Engineer: The target is large ribosomal subunit protein bL17 from Aliarcobacter butzleri: MRHKHGYRKLSRTSSHRKALLKNLAIAIIEREKIETTVPKAKELKRYIERLVTVARNADFNTHRQVFAALQSKEATKKLINEIAPKYEGRNGGYTSIVKTRIRKGDATPMAFISFI

The starting nanobody, numbered sequentially along its chain, is: QVQLVESGGGVVQAGGSLRLSCAASGSLDNARFLAWYRQAPGNVRRLVAAIYVEEGSINYEDSVRGRFTISRDNAENTVSLQMNSLKPEDTAIYYCNVFMRDPSTGRMYKSWGQGTQVTVSS

Analyst: Every structure and outcome here is a computed prediction, with no experimental check behind it.

Engineer: The first trial is R32→M/K110→A. How does it fare?

Analyst: Predicted binding is far weaker, and the variant has no reliable placement on the target. In the starting binder, R32 in CDR1 hydrogen-bonds to the backbone of target N81 and rests against P85. K110 in CDR3 hydrogen-bonds to the target's R56 backbone, touches A58 and forms a salt bridge with E88. Neither replacement side chain can donate a hydrogen bond, though their separate costs are unknown.

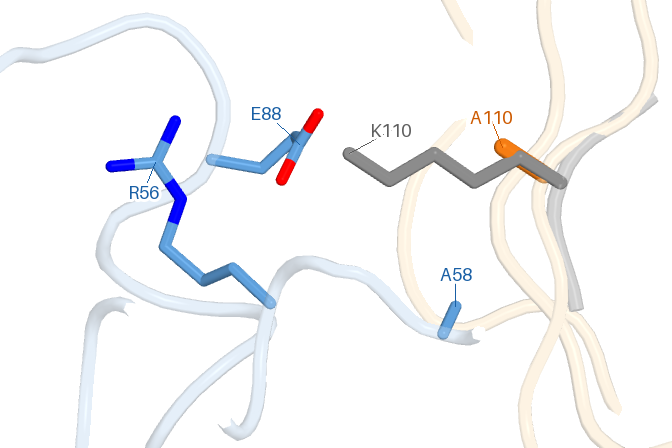
K110→A, overlaid on the starting pose near target R56, A58 and E88, with the old side chain gray, the new one orange and target residues blue. Dashes in these pictures mark polar contacts in a single prediction; the discussion ignores those that don't recur across predictions.

Engineer: What about F99→T, in CDR3?

Analyst: It is a much poorer predicted binder, with no dependable pose. The binder's F99 lies against target R56, A58, P85 and E88, spanning helix and loop residues. Threonine is probably too small and polar to cover that surface as an aromatic ring does.

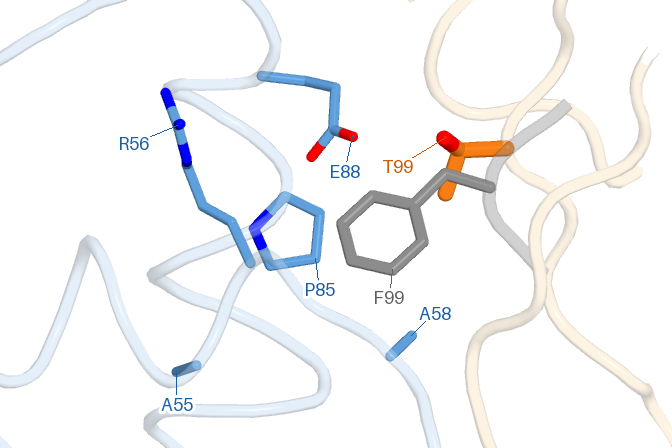
F99→T beside target R56, A58, P85 and E88.

Engineer: And Y109→I, further along that loop?

Analyst: That is predicted to weaken binding sharply, leaving the pose uncertain. The binder's Y109 only grazes target A58, so direct contact hardly explains the loss. It may help position its neighbors M108 and K110.

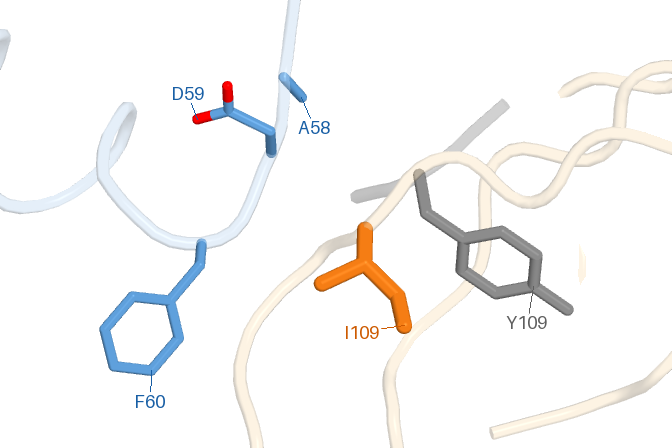
Y109→I near target A58, D59 and F60.

Engineer: What does M108→Y do?

Analyst: Predicted binding is much weaker, and no clear binding arrangement emerges. The binder's M108 nestles against I80 and N81 on a target helix. Methionine is slim and flexible, and a broad, rigid ring may not fit the same space.

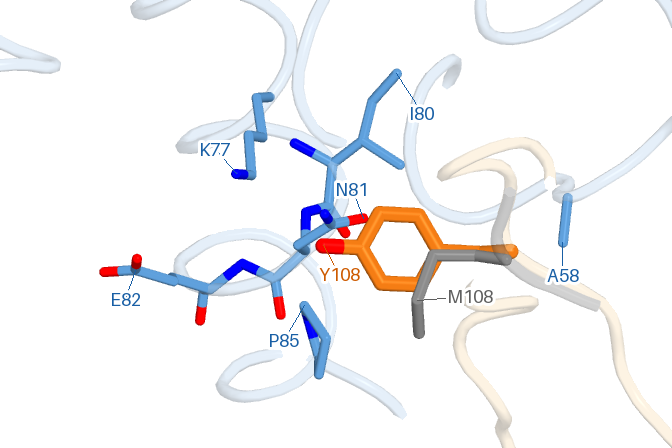
M108→Y, overlaid on the starting pose near target I80 and N81.

Engineer: How does G106→L, also in CDR3, turn out?

Analyst: It is a far poorer predicted binder. G106 brushes target N81, whereas leucine makes no lasting contact, and the binder's M108 loses its contact with N81 too. A greasy side chain here may shift the loop while adding nothing to the interface.

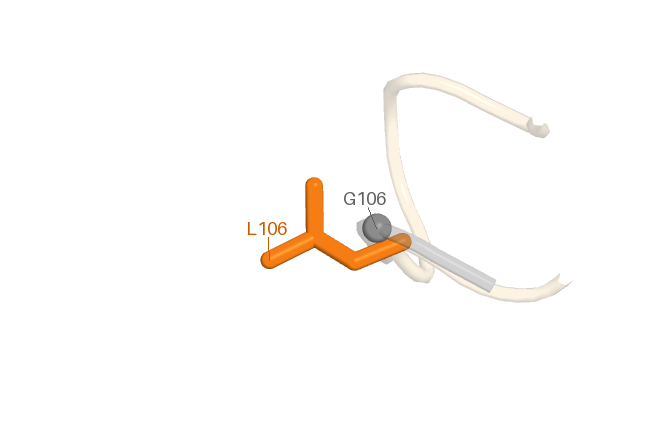
G106→L, with no target residue close enough to be drawn.

Engineer: What happens with R32→H?

Analyst: This mutation is predicted to weaken binding greatly, and the binder's position becomes unclear. Histidine can donate a hydrogen bond, but it is shorter than arginine and mostly uncharged. It probably cannot reach the target's N81 backbone while lying against P85.

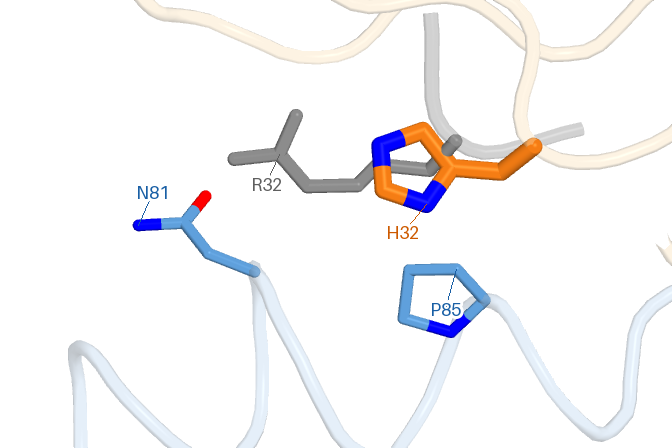
R32→H beside target N81 and P85.

Engineer: Next is G106→F/M108→I.

Analyst: Predicted binding is far weaker, with no trustworthy pose. Both original residues sit by target N81, and M108 also meets I80. Isoleucine stays hydrophobic but branches near the backbone, while phenylalanine adds bulk where there was no side chain. Either could disturb CDR3.

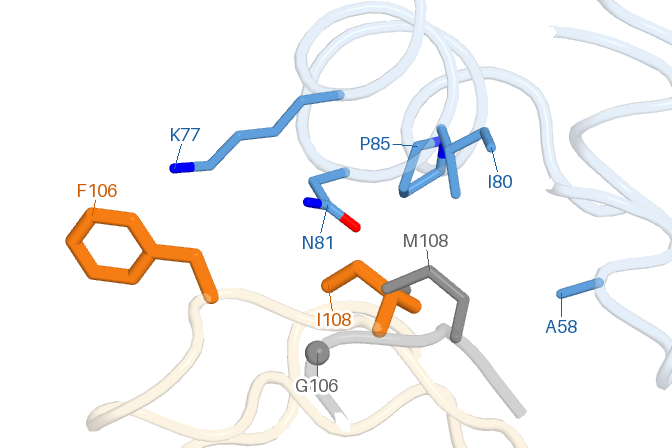
G106→F/M108→I near target I80, N81 and P85.

Engineer: And F33→R/F99→V?

Analyst: The pair makes a much poorer predicted binder that finds no settled position. Both the binder's F33, in CDR1, and F99 lean on target E88. Arginine might in principle pair with that glutamate, but the variant gives up both rings, and valine covers much less surface. The cost can't be split between the mutations.

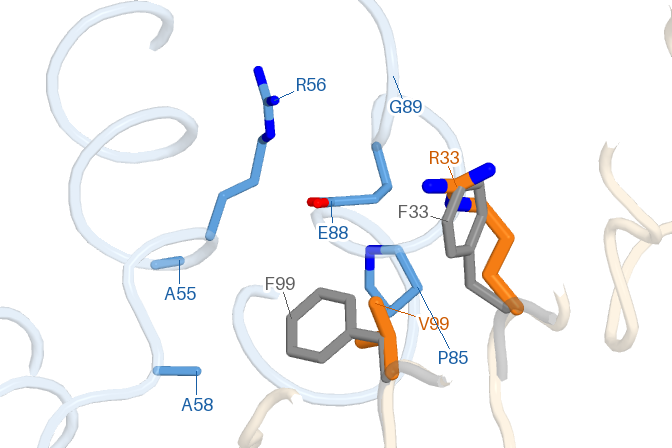
F33→R/F99→V, overlaid on the starting pose near target A58, P85, E88 and G89.

Engineer: What comes of E54→L/G106→K?

Analyst: This is predicted to strengthen binding, and the variant becomes the current lead. The binder's E54, in CDR2, sits close to target E82, putting like charges together. Leucine removes that repulsion and settles against E82. K106 just brushes target N81, as glycine does. The contacts suggest position 54 as the source of the gain, but the mutations come together, and both are carried forward.

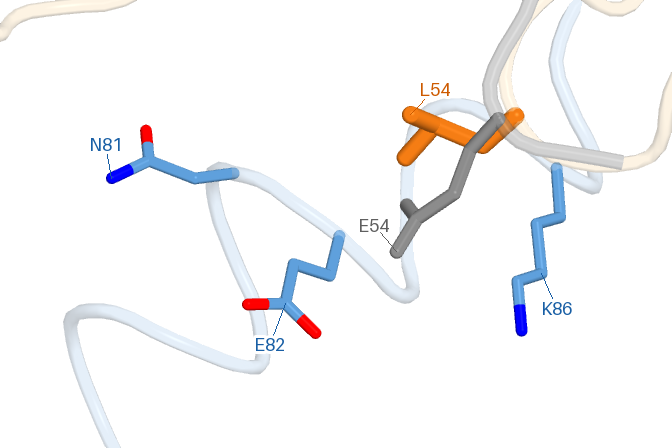
E54→L near target N81, E82 and K86.

Engineer: On that lead, how does R32→Y/E55→T do?

Analyst: Predicted binding is much weaker, and the pose is unresolved. The binder's E55, in CDR2, has no stable target contact in the current lead, whereas R32 engages the target's N81 backbone and P85. Tyrosine lacks arginine's charge and flexibility, so I suspect position 32, though this trial doesn't isolate it.

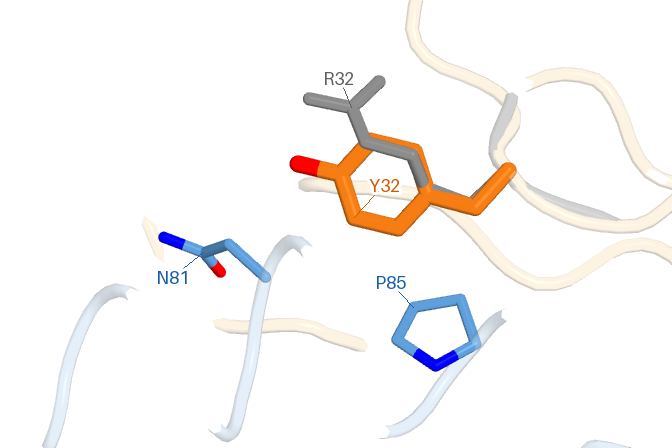
R32→Y, overlaid on the lead's pose near target N81 and P85.

Engineer: What about F99→Y/R107→P?

Analyst: Together they are predicted to weaken binding severely, with no convincing placement. Tyrosine keeps a ring at the position facing target R56, A58, P85 and E88. The binder's R107 only skims target F60 and H63 in the current lead, but proline restricts the backbone and could reshape CDR3. This trial alone can't separate the two.

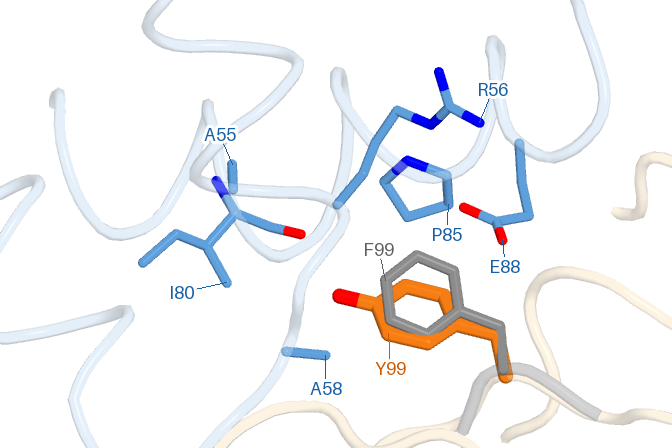
F99→Y, overlaid on the lead's pose near target R56, A58, P85 and E88.

Engineer: What does Y109→M give?

Analyst: A far poorer predicted binder, with no firm pose. The binder's slight contact with target A58 again explains little. Since both branched isoleucine and flexible methionine fare badly, hydrophobicity alone seems insufficient, and tyrosine's ring or hydroxyl may support the loop.

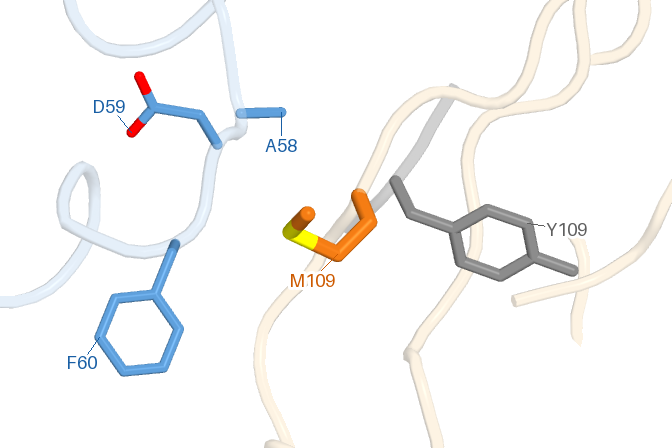
Y109→M near target A58, D59 and F60.

Engineer: And L54→Y?

Analyst: Predicted binding is weaker, so leucine stays. Tyrosine lies against target E82 just as leucine does, so the contacts don't account for the difference. A smaller aliphatic side chain may simply fit better beside this helix.

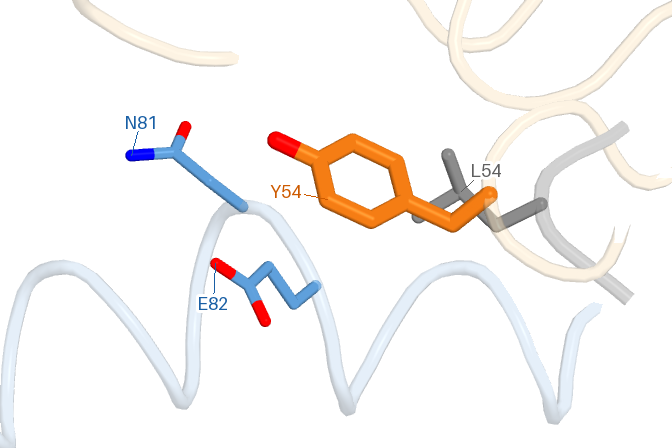
L54→Y beside target N81 and E82.

Engineer: How does Y52→K/F99→L compare?

Analyst: It is a much poorer predicted binder. In the current lead, Y52 in CDR2 rests on target K86 and hydrogen-bonds to the E88 backbone. Lysine only grazes those residues, and brings a positive charge near K86. L99 keeps target P85 and E88 but loses R56 and A58. Elsewhere, the binder's R32 comes off P85 and its L54 off E82, and a new backbone hydrogen bond between binder K106 and target N81 doesn't compensate. Losing both rings seems to loosen the wider interface.

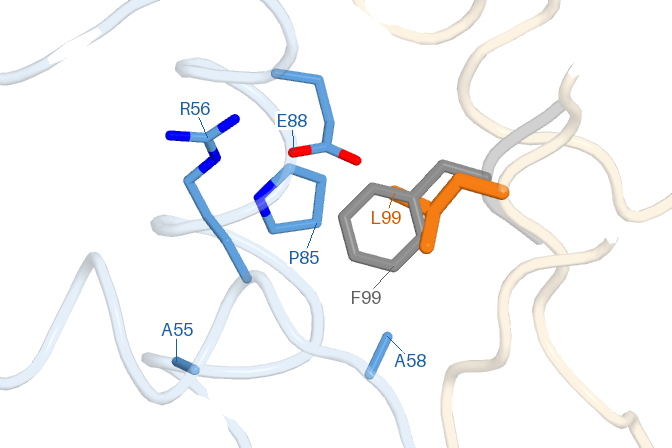
F99→L near target R56, A58, P85 and E88.

Engineer: What is the effect of K110→R?

Analyst: It is predicted to weaken binding greatly, and the pose is no longer well defined. Arginine keeps the positive charge, so charge alone is apparently not enough. Lysine's compact tip may fit between the target's R56 backbone and E88 in a way that the broad guanidinium group cannot.

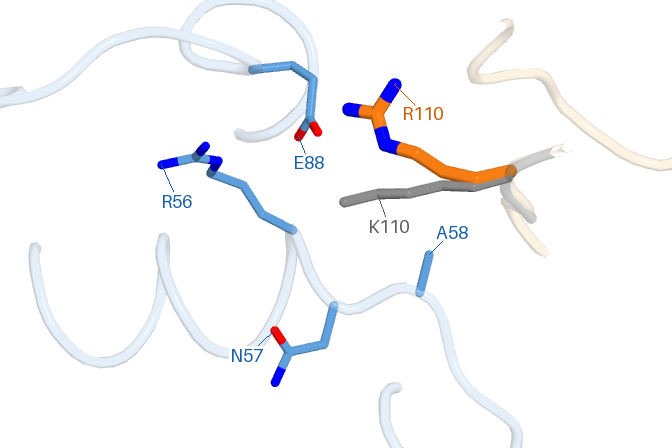
K110→R, overlaid on the lead's pose near target R56, A58 and E88.

Engineer: And F99→Y by itself?

Analyst: Predicted binding is stronger, and this variant becomes the current lead. Y99 keeps the contacts with target A58, P85 and E88, though not R56, and the binder's Y52 gains a hydrogen bond to target R90. Tyrosine shows no hydrogen bond of its own at 99, so the benefit may come from a small change in how the binder sits. This also points to R107→P, alone or in combination, as the problem in the earlier pair.

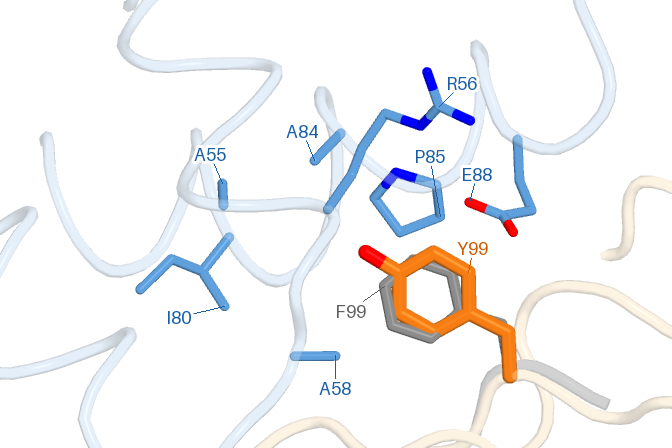
F99→Y near target R56, A58, P85 and E88.

Engineer: What about R32→A/R101→F?

Analyst: Predicted binding is far weaker, with no credible pose. Alanine cannot supply R32's hydrogen bond to the target's N81 backbone and offers little surface to P85. The binder's R101, in CDR3, only brushes N81. Losing R32 would fit the other results at that position, but R101→F may contribute.

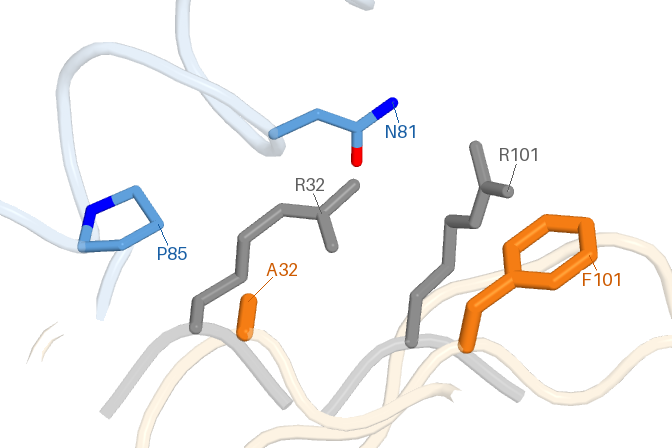
R32→A/R101→F near target N81 and P85.

Engineer: Which design is best overall?

Analyst: The one carrying E54→L/F99→Y/G106→K, a much better predicted binder than the start, with a well-defined modelled interface. Its sequence is: QVQLVESGGGVVQAGGSLRLSCAASGSLDNARFLAWYRQAPGNVRRLVAAIYVLEGSINYEDSVRGRFTISRDNAENTVSLQMNSLKPEDTAIYYCNVYMRDPSTKRMYKSWGQGTQVTVSS

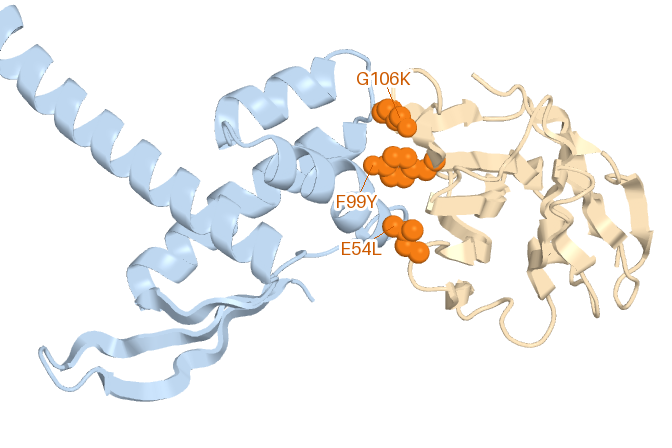
The final complex, with the target pale blue, the binder pale orange and the side chains that differ from the start as orange spheres.

Engineer: What does this target want from a binder?

Analyst: The predictions favor covering the target's helical stretch from I80 to K86, the loop from E88 to R90, and the nearby R56 and A58. On the binder, that means an aromatic ring at 99, preferably tyrosine, against A58, P85 and E88. They favor arginine at 32 for the N81 backbone, flexible methionine at 108 against I80 and N81, and lysine at 110 linking the R56 backbone with E88. Leucine at 54 suits the spot beside E82, and Y109 seems to matter despite little contact.

In the best design, the binder's Y52 also hydrogen-bonds to the target's E88 backbone and R90, and its E55 forms a salt bridge with R90. Binder F33 meets target E88, framework L47 meets G89, and R107 hydrogen-bonds to H63. None of these is mutated alone, so their individual weight is less certain.

The predictions disfavor non-aromatic residues at binder position 99, greasy bulk at 106 and, probably, proline at 107 or a negative charge facing target E82. They also argue against replacing R32, M108, Y109 or K110, where even chemically similar side chains go with much weaker predicted binding.